Q: The target is the transposase InsH N-terminal domain-containing protein from Candidatus Kuenenbacteria, possibly just one domain of it: MQHPTDKTSKMLLTTEAELFDKLIDKNDPFRKLEKIIDFDELSEPLRECYSDIGSDGIDVAKGFKALLVQFWEDYSDREMEKALRYNIAIRWFAGFSLTEDTPDHSYFGKLRRRIGPSKLADIFNRVNAILKQYGLFGID

The starting minibinder is: MRRLRSFDSDDDLEELARQARRVLKEYPGEPEAALYIALVAEYIGAVLGASGSPSPRAREAYREVRELLREAKAAMR

Predicted complex (target, then binder):
């Protein structure tokens, strides 16, 4: 027998990690990628872009992962705003907690303009090195 | 050995697109290949945005890599 207080208590006992584990497909491509790439470490070259912004409040890794999803899905800025807010797999990958506020569409254009090709080249070179160690590329 | 940060000529961008095509051919359906191609697309897009007046060759390289990304995603399960 259940009443509203019991349901609320059960929700408080379930961690977000458990919820994401249950709700996101085990074969989701970003689950596989997270096993071989530390996206938080990968985003470190971008920290210079964020250090002077102060109270924007969004961690650089979250911003980078959101932009990656946007390119991956070919979303417009408005589509990405909606996806980040309402799609649990995208929220999980980008690192936003289930109740955390997510940015509006203007955020993504601003972030892309702050990230120059030089910083993206650094990230690309790091990813390329990781993938070569994994045996995916014999090109050099 | 040169790194990606100095790849911004039309010849360089076209070589990046050729590399993306080889990666797709060799690793169809692998999320790692799609990630590689997505990062190439993001880089070329950033070069175009910084240019202000990108050449037709640079725009075509970008278009080709975006299409390769769609193909890579379609090949995944």

Where do they meet?

A: Mainly along the binder's second helix, which lies against a largely hydrophobic target surface including Leu33, Leu68, Phe71, Trp72, Pro117, Phe124 and Val127. The binder's third helix reaches target Trp72 and Asp74. All structures and outcomes here are computed, not measured.

Q: Before I order A46Y, does it hurt binding?

A: Yes, predicted binding suffers badly. Binder Ala46, in the second helix, rests on target Pro117. Tyrosine also reaches Gly116, but binder Leu35 and Tyr36 lose target Phe39 and Phe137 respectively. The long, rigid ring may shift the helix.

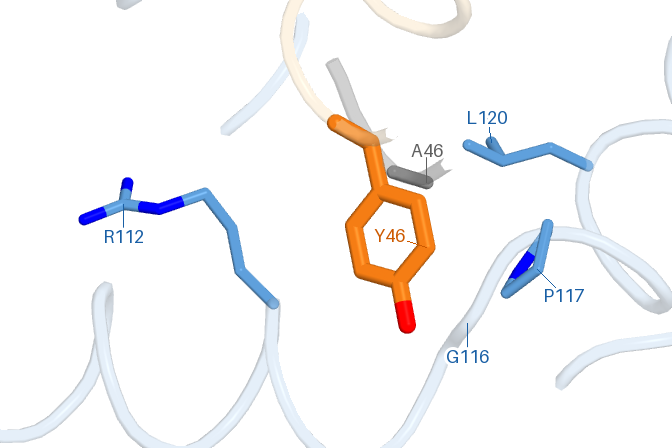
A46Y beside target Gly116 and Pro117, with the old side chain gray, the new one orange and target residues blue. Each close-up shows one of several predicted models, with close polar atoms joined by dashes; the text follows the consensus of the predictions, so the two can differ.

Q: Does E32N tend to improve or spoil binding?

A: It is predicted to spoil it severely. Binder Glu32, early in that helix, lies against target Ile36, Leu131 and Leu136, while the mutant finds no reliable docking position. Asparagine is shorter, uncharged and less suited to helices, and any of these could matter.

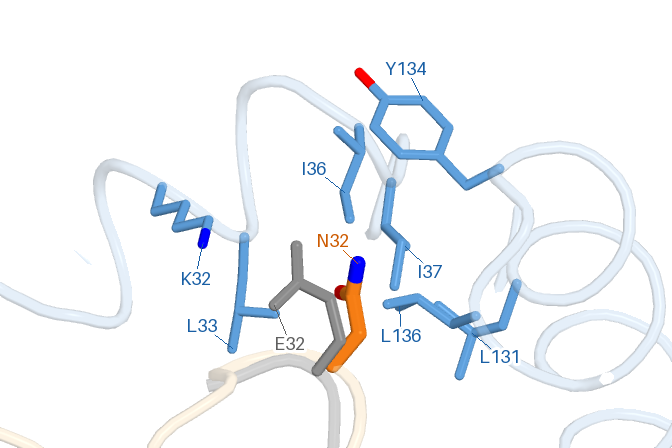
E32N laid onto the earlier pose, near target Ile36, Leu131 and Leu136.

Q: True or false: L39K strengthens binding.

A: False; predicted binding gets far weaker. Binder Leu39, in mid-helix, touches target Val127, and with lysine no convincing complex forms. Burying a charge in this oily patch is probably costly.

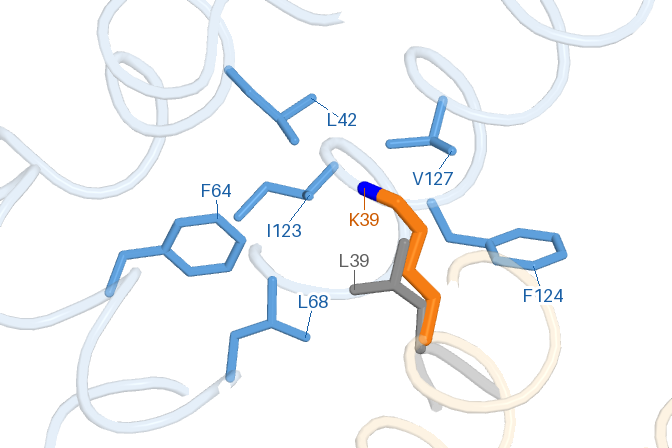
L39K laid onto the earlier pose, near target Leu68, Phe124 and Val127.

Q: Would E42D hurt?

A: Yes, modelled binding suffers. Binder Glu42, a turn further along, lies against target Phe71 and Leu120; the shorter aspartate keeps only Phe71. Binder Leu35 also trades target Phe39 for Val127. These changes alone don't establish the cause.

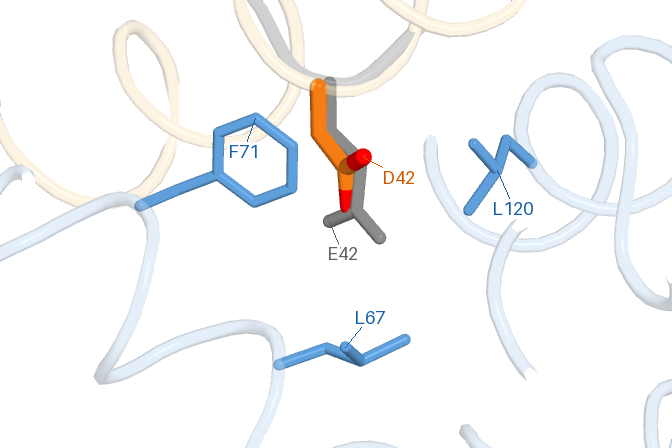
E42D with target Leu67, Phe71 and Leu120.

Q: Does A50W improve or spoil things?

A: It spoils predicted binding badly. Binder Ala50, at the helix's far end, sits on target Pro117. Tryptophan adds Gly116, but binder Ala46 comes off Pro117, suggesting that the bulky ring props the helix away.

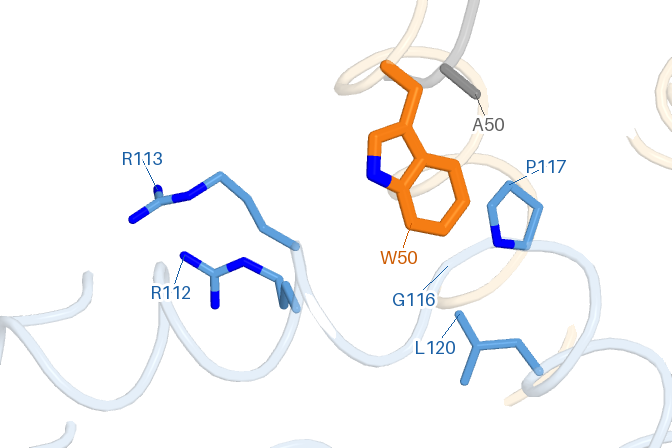
A50W with target Gly116 and Pro117.

Q: True or false: G49E strengthens binding.

A: True, predicted binding improves, making this mutant the running best. Binder Gly49, late in the second helix, has no lasting target contact, whereas glutamate grazes target Arg112 and Arg113. Opposite charges and a steadier helix may both help. Binder Leu39 also gains target Leu68, and binder Arg66 hydrogen-bonds to target Phe71's backbone.

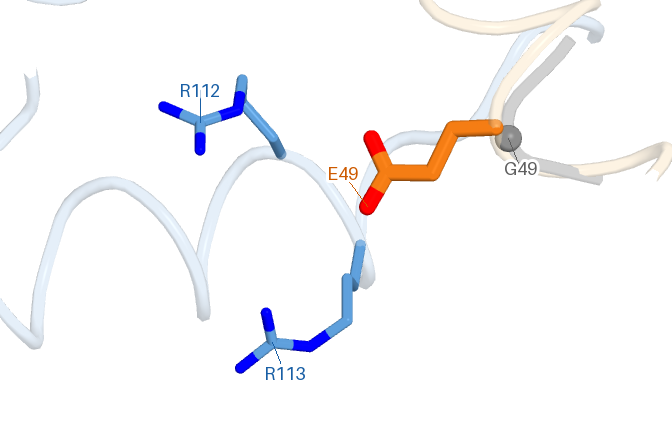
G49E with target Arg112 and Arg113.

Q: With Glu49 carried forward, does Y27F hurt?

A: No, it's essentially neutral in the model, and is not kept. Binder Tyr27, in the loop before the second helix, touches target Leu136 and Phe137. Phenylalanine retains only Leu136, so the hydroxyl seems dispensable.

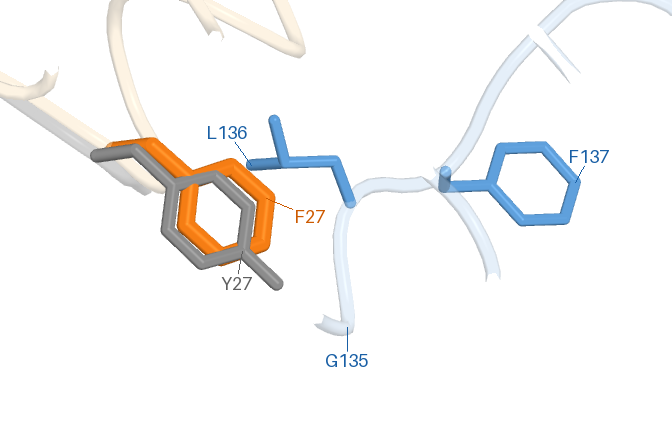
Y27F with target Leu136 and Phe137.

Q: Which way does L39A tend to go?

A: Predicted binding falls sharply. Binder Leu39 now touches target Leu68 and Val127, and the alanine mutant has no dependable pose. As lysine also fares poorly, this spot apparently needs both bulk and hydrophobicity.

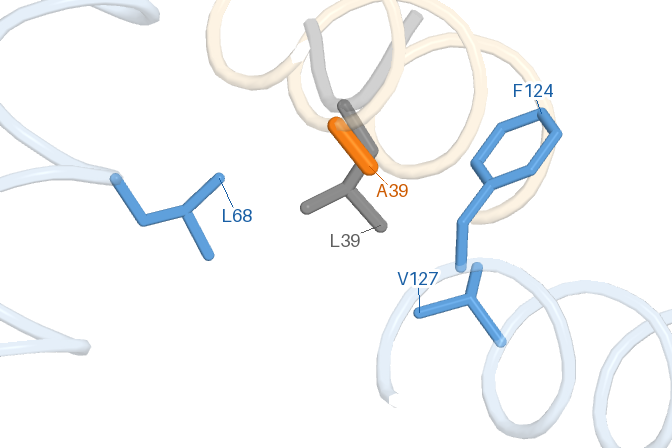
L39A with target Leu68, Phe124 and Val127.

Q: True or false: Y36F strengthens binding.

A: False; computed binding is essentially unchanged. Binder Tyr36, in the second helix, meets target Phe124, Leu131 and Phe137. Phenylalanine exchanges Leu131 for Ile139, so hydrophobic packing continues without the hydroxyl.

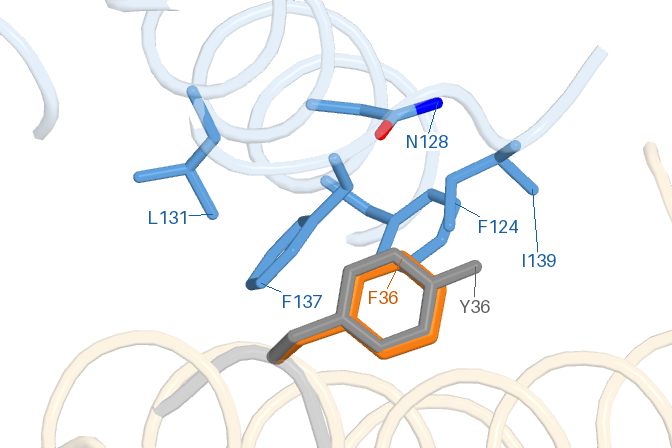
Y36F with target Phe124, Leu131, Phe137 and Ile139.

Q: Before I order Y36I, is it harmful?

A: No, it's predicted to be about neutral. Compared with binder Tyr36, isoleucine keeps target Phe124 and Leu131, drops Phe137 and adds Val127, Asn128 and Ile139. This patch seems to accept varied hydrophobic shapes. Tyrosine stays.

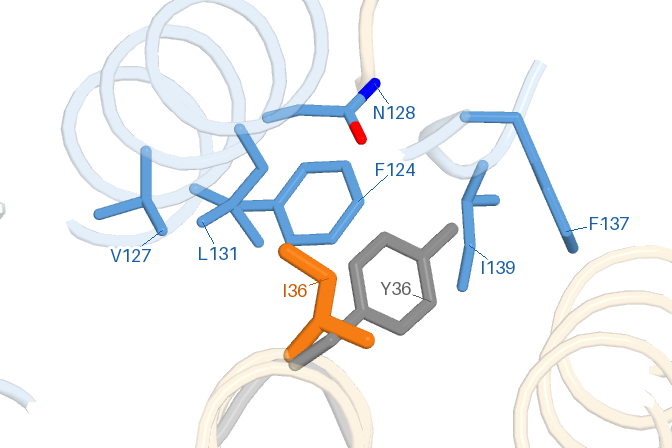
Y36I with target Phe124, Val127, Asn128, Leu131 and Ile139.

Q: Does L35A improve or spoil binding?

A: It is expected to spoil it severely. Binder Leu35, on the same helix, nestles among target Leu33, Phe39 and Leu68. With alanine the docking becomes uncertain, probably because a methyl group cannot fill that hydrophobic pocket.

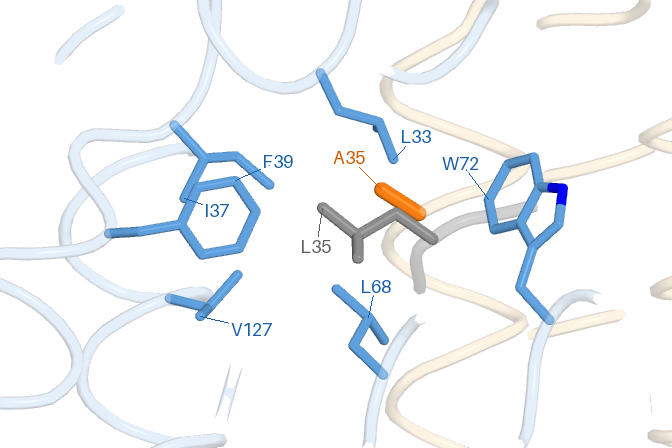
L35A with target Leu33, Phe39 and Leu68.

Q: True or false: P31Q strengthens binding.

A: False; predicted binding gets much weaker. Binder Pro31 opens the second helix against target Pro29, Lys32 and Leu33. Glutamine keeps only Lys32, and binder Glu30 loses its salt bridge to that lysine. Proline's compact ring may both fit the surface and set the helix's start.

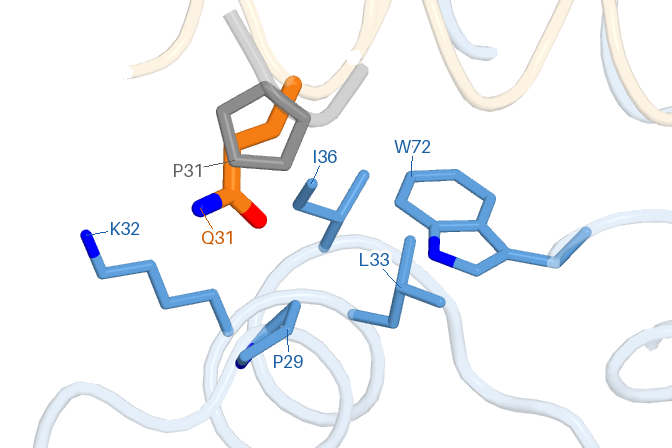
P31Q with target Pro29, Lys32 and Leu33.

Q: Would A46I hurt?

A: No, it helps predicted binding, and this becomes the running best. Where binder Ala46 touches only target Pro117, isoleucine also reaches Arg112, Gly116 and Leu120. Binder Phe7, Leu35 and Leu39 gain contacts too, though salt bridges to target Lys32 go. A compact, branched side chain seems to fill space that tyrosine fits poorly.

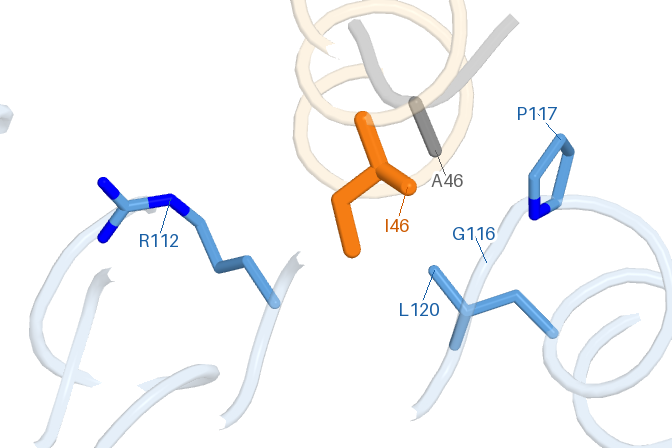
A46I with target Arg112, Gly116, Pro117 and Leu120.

Q: With Ile46 and Glu49 in place, does V47F improve or spoil binding?

A: Neither, by prediction. Binder Val47, next along the helix, rests on target Pro117, which phenylalanine only brushes. The extra bulk apparently finds nothing to fill.

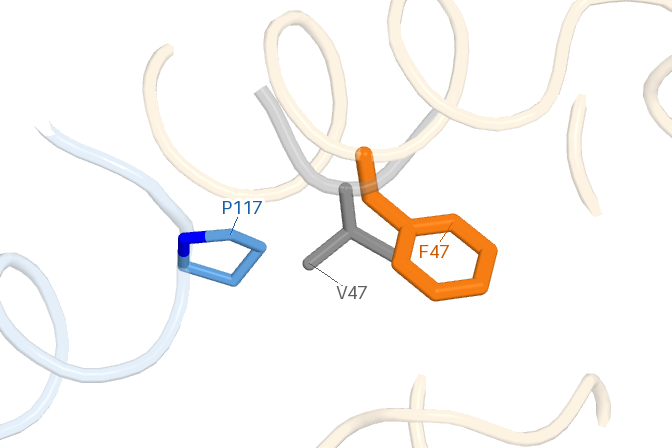
V47F with target Pro117.

Q: True or false: E42D strengthens binding on this background.

A: False; modelled binding hardly changes. Binder Glu42 touches target Leu67, Phe71 and Leu120, and aspartate again keeps only Phe71. The earlier penalty is gone, perhaps because binder Ile46 now covers Leu120, though the background also differs by Glu49.

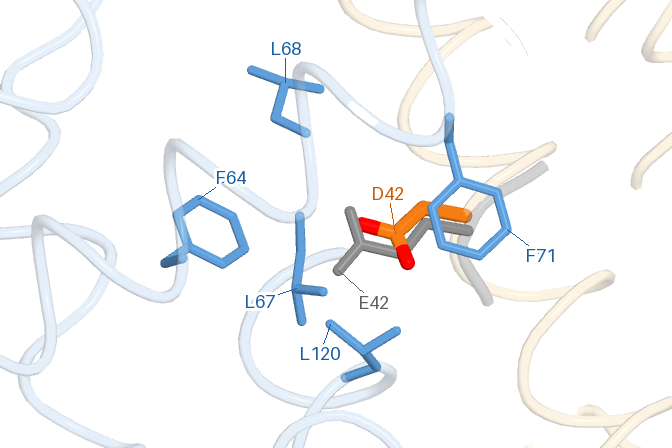
E42D with target Leu67, Phe71 and Leu120.

Q: Before I order F7Y, does it cost anything?

A: No, it's essentially neutral in the prediction. Binder Phe7, in the opening loop, touches target Ala121, while tyrosine makes no persistent contact. That interaction probably contributes little.

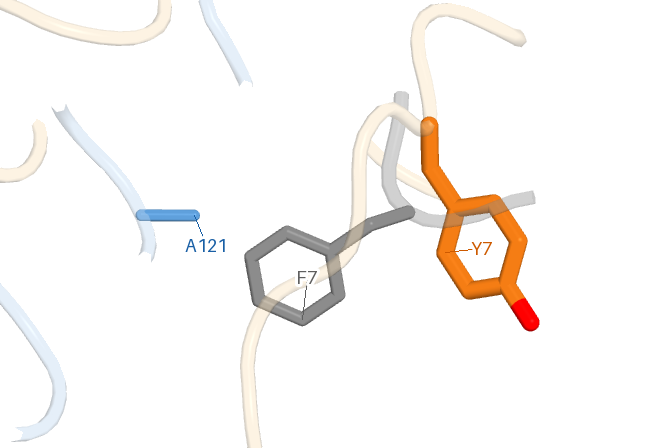
F7Y with target Ala121.

Q: Does L39I tend to help or harm?

A: It seems to do neither in the model. Binder Leu39 now meets target Phe64, Phe124 and Val127, and isoleucine loses only Phe64. Unlike alanine or lysine, it preserves hydrophobic bulk, which likely explains the tolerance.

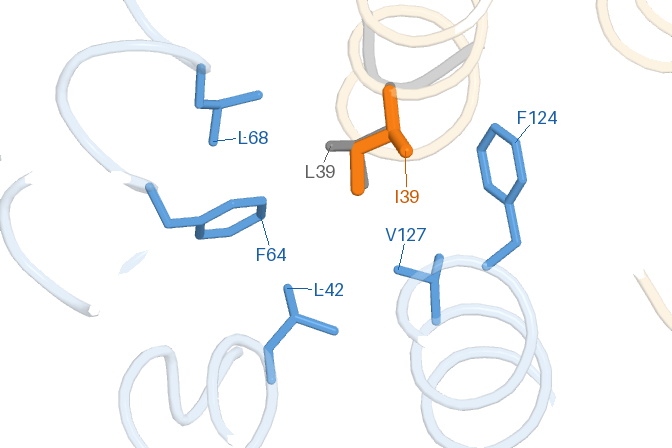
L39I with target Phe64, Phe124 and Val127.

Q: True or false: F7W strengthens binding.

A: False; predicted binding stays about level. Tryptophan gives up binder Phe7's hold on target Ala121, and binder Tyr36 loses target Leu131. As with tyrosine, this loop position looks peripheral.

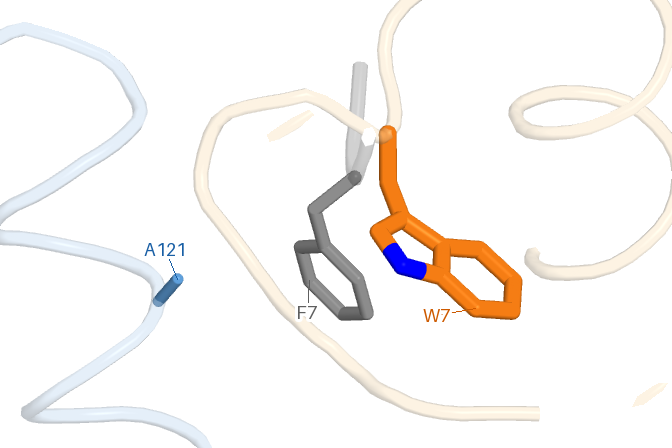
F7W with target Ala121.

Q: Would E42A hurt?

A: No, it helps predicted binding and becomes the running best. Of binder Glu42's target neighbors, Leu67, Phe71 and Leu120, alanine keeps only Phe71. Binder Leu35 regains target Phe39, and binder Ala50 regains target Pro117. Aspartate keeps the same neighbor without benefit, so the gain plausibly comes from removing a charge from hydrophobic surroundings, or from alanine's preference for helices.

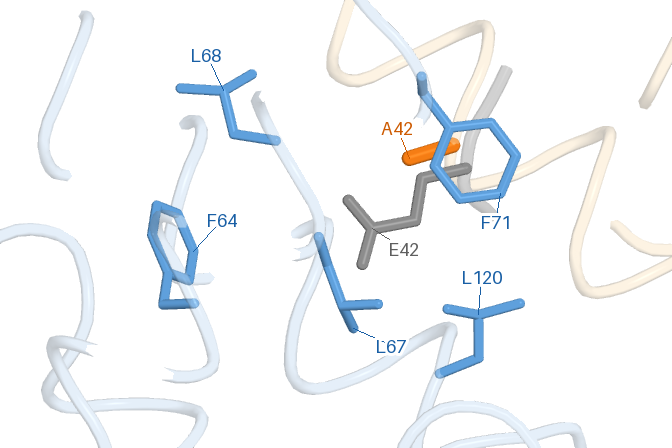
E42A with target Leu67, Phe71 and Leu120.

Q: Which design is best overall?

A: The one combining G49E, A46I and E42A, which is predicted to bind far better than the start: MRRLRSFDSDDDLEELARQARRVLKEYPGEPEAALYIALVAAYIGIVLEASGSPSPRAREAYREVRELLREAKAAMR

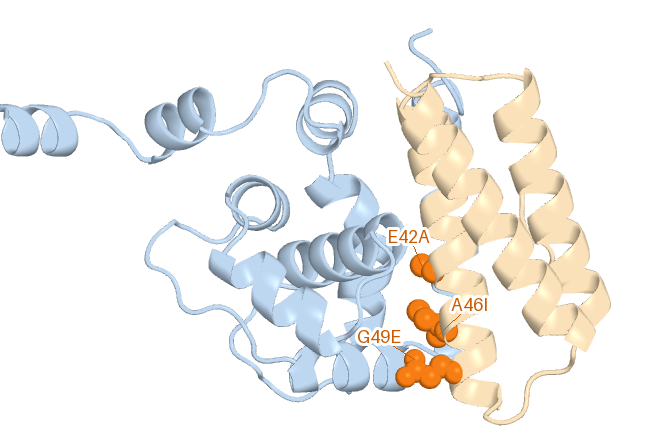
The final complex, target pale blue and binder pale orange, with side chains that differ from the start as orange spheres.

Q: What does this target want from a binder?

A: The predictions favor a helix with a hydrophobic face. Binder position 35 wants leucine against target Leu33, Phe39 and Leu68, and 39 wants leucine or isoleucine, although its contacts vary between models. Binder Pro31 and Glu32 are worth keeping at the helix's start, while 36 accepts tyrosine, phenylalanine or isoleucine.

Further along, the models favor small, uncharged alanine at 42 against target Phe71, isoleucine at 46 against target Leu120, and glutamate at 49, which forms a salt bridge with target Arg112 in the final complex. Binder Arg66 and Lys73 pair with target Asp74 and Glu73, but no swap tests them.

The predictions argue against shrinking binder 35 or 39, putting a charge at 39, or placing large aromatic rings at 46 or 50, beside target Pro117. The aromatic swaps at binder 7, 27 and 47 offer no computed gain.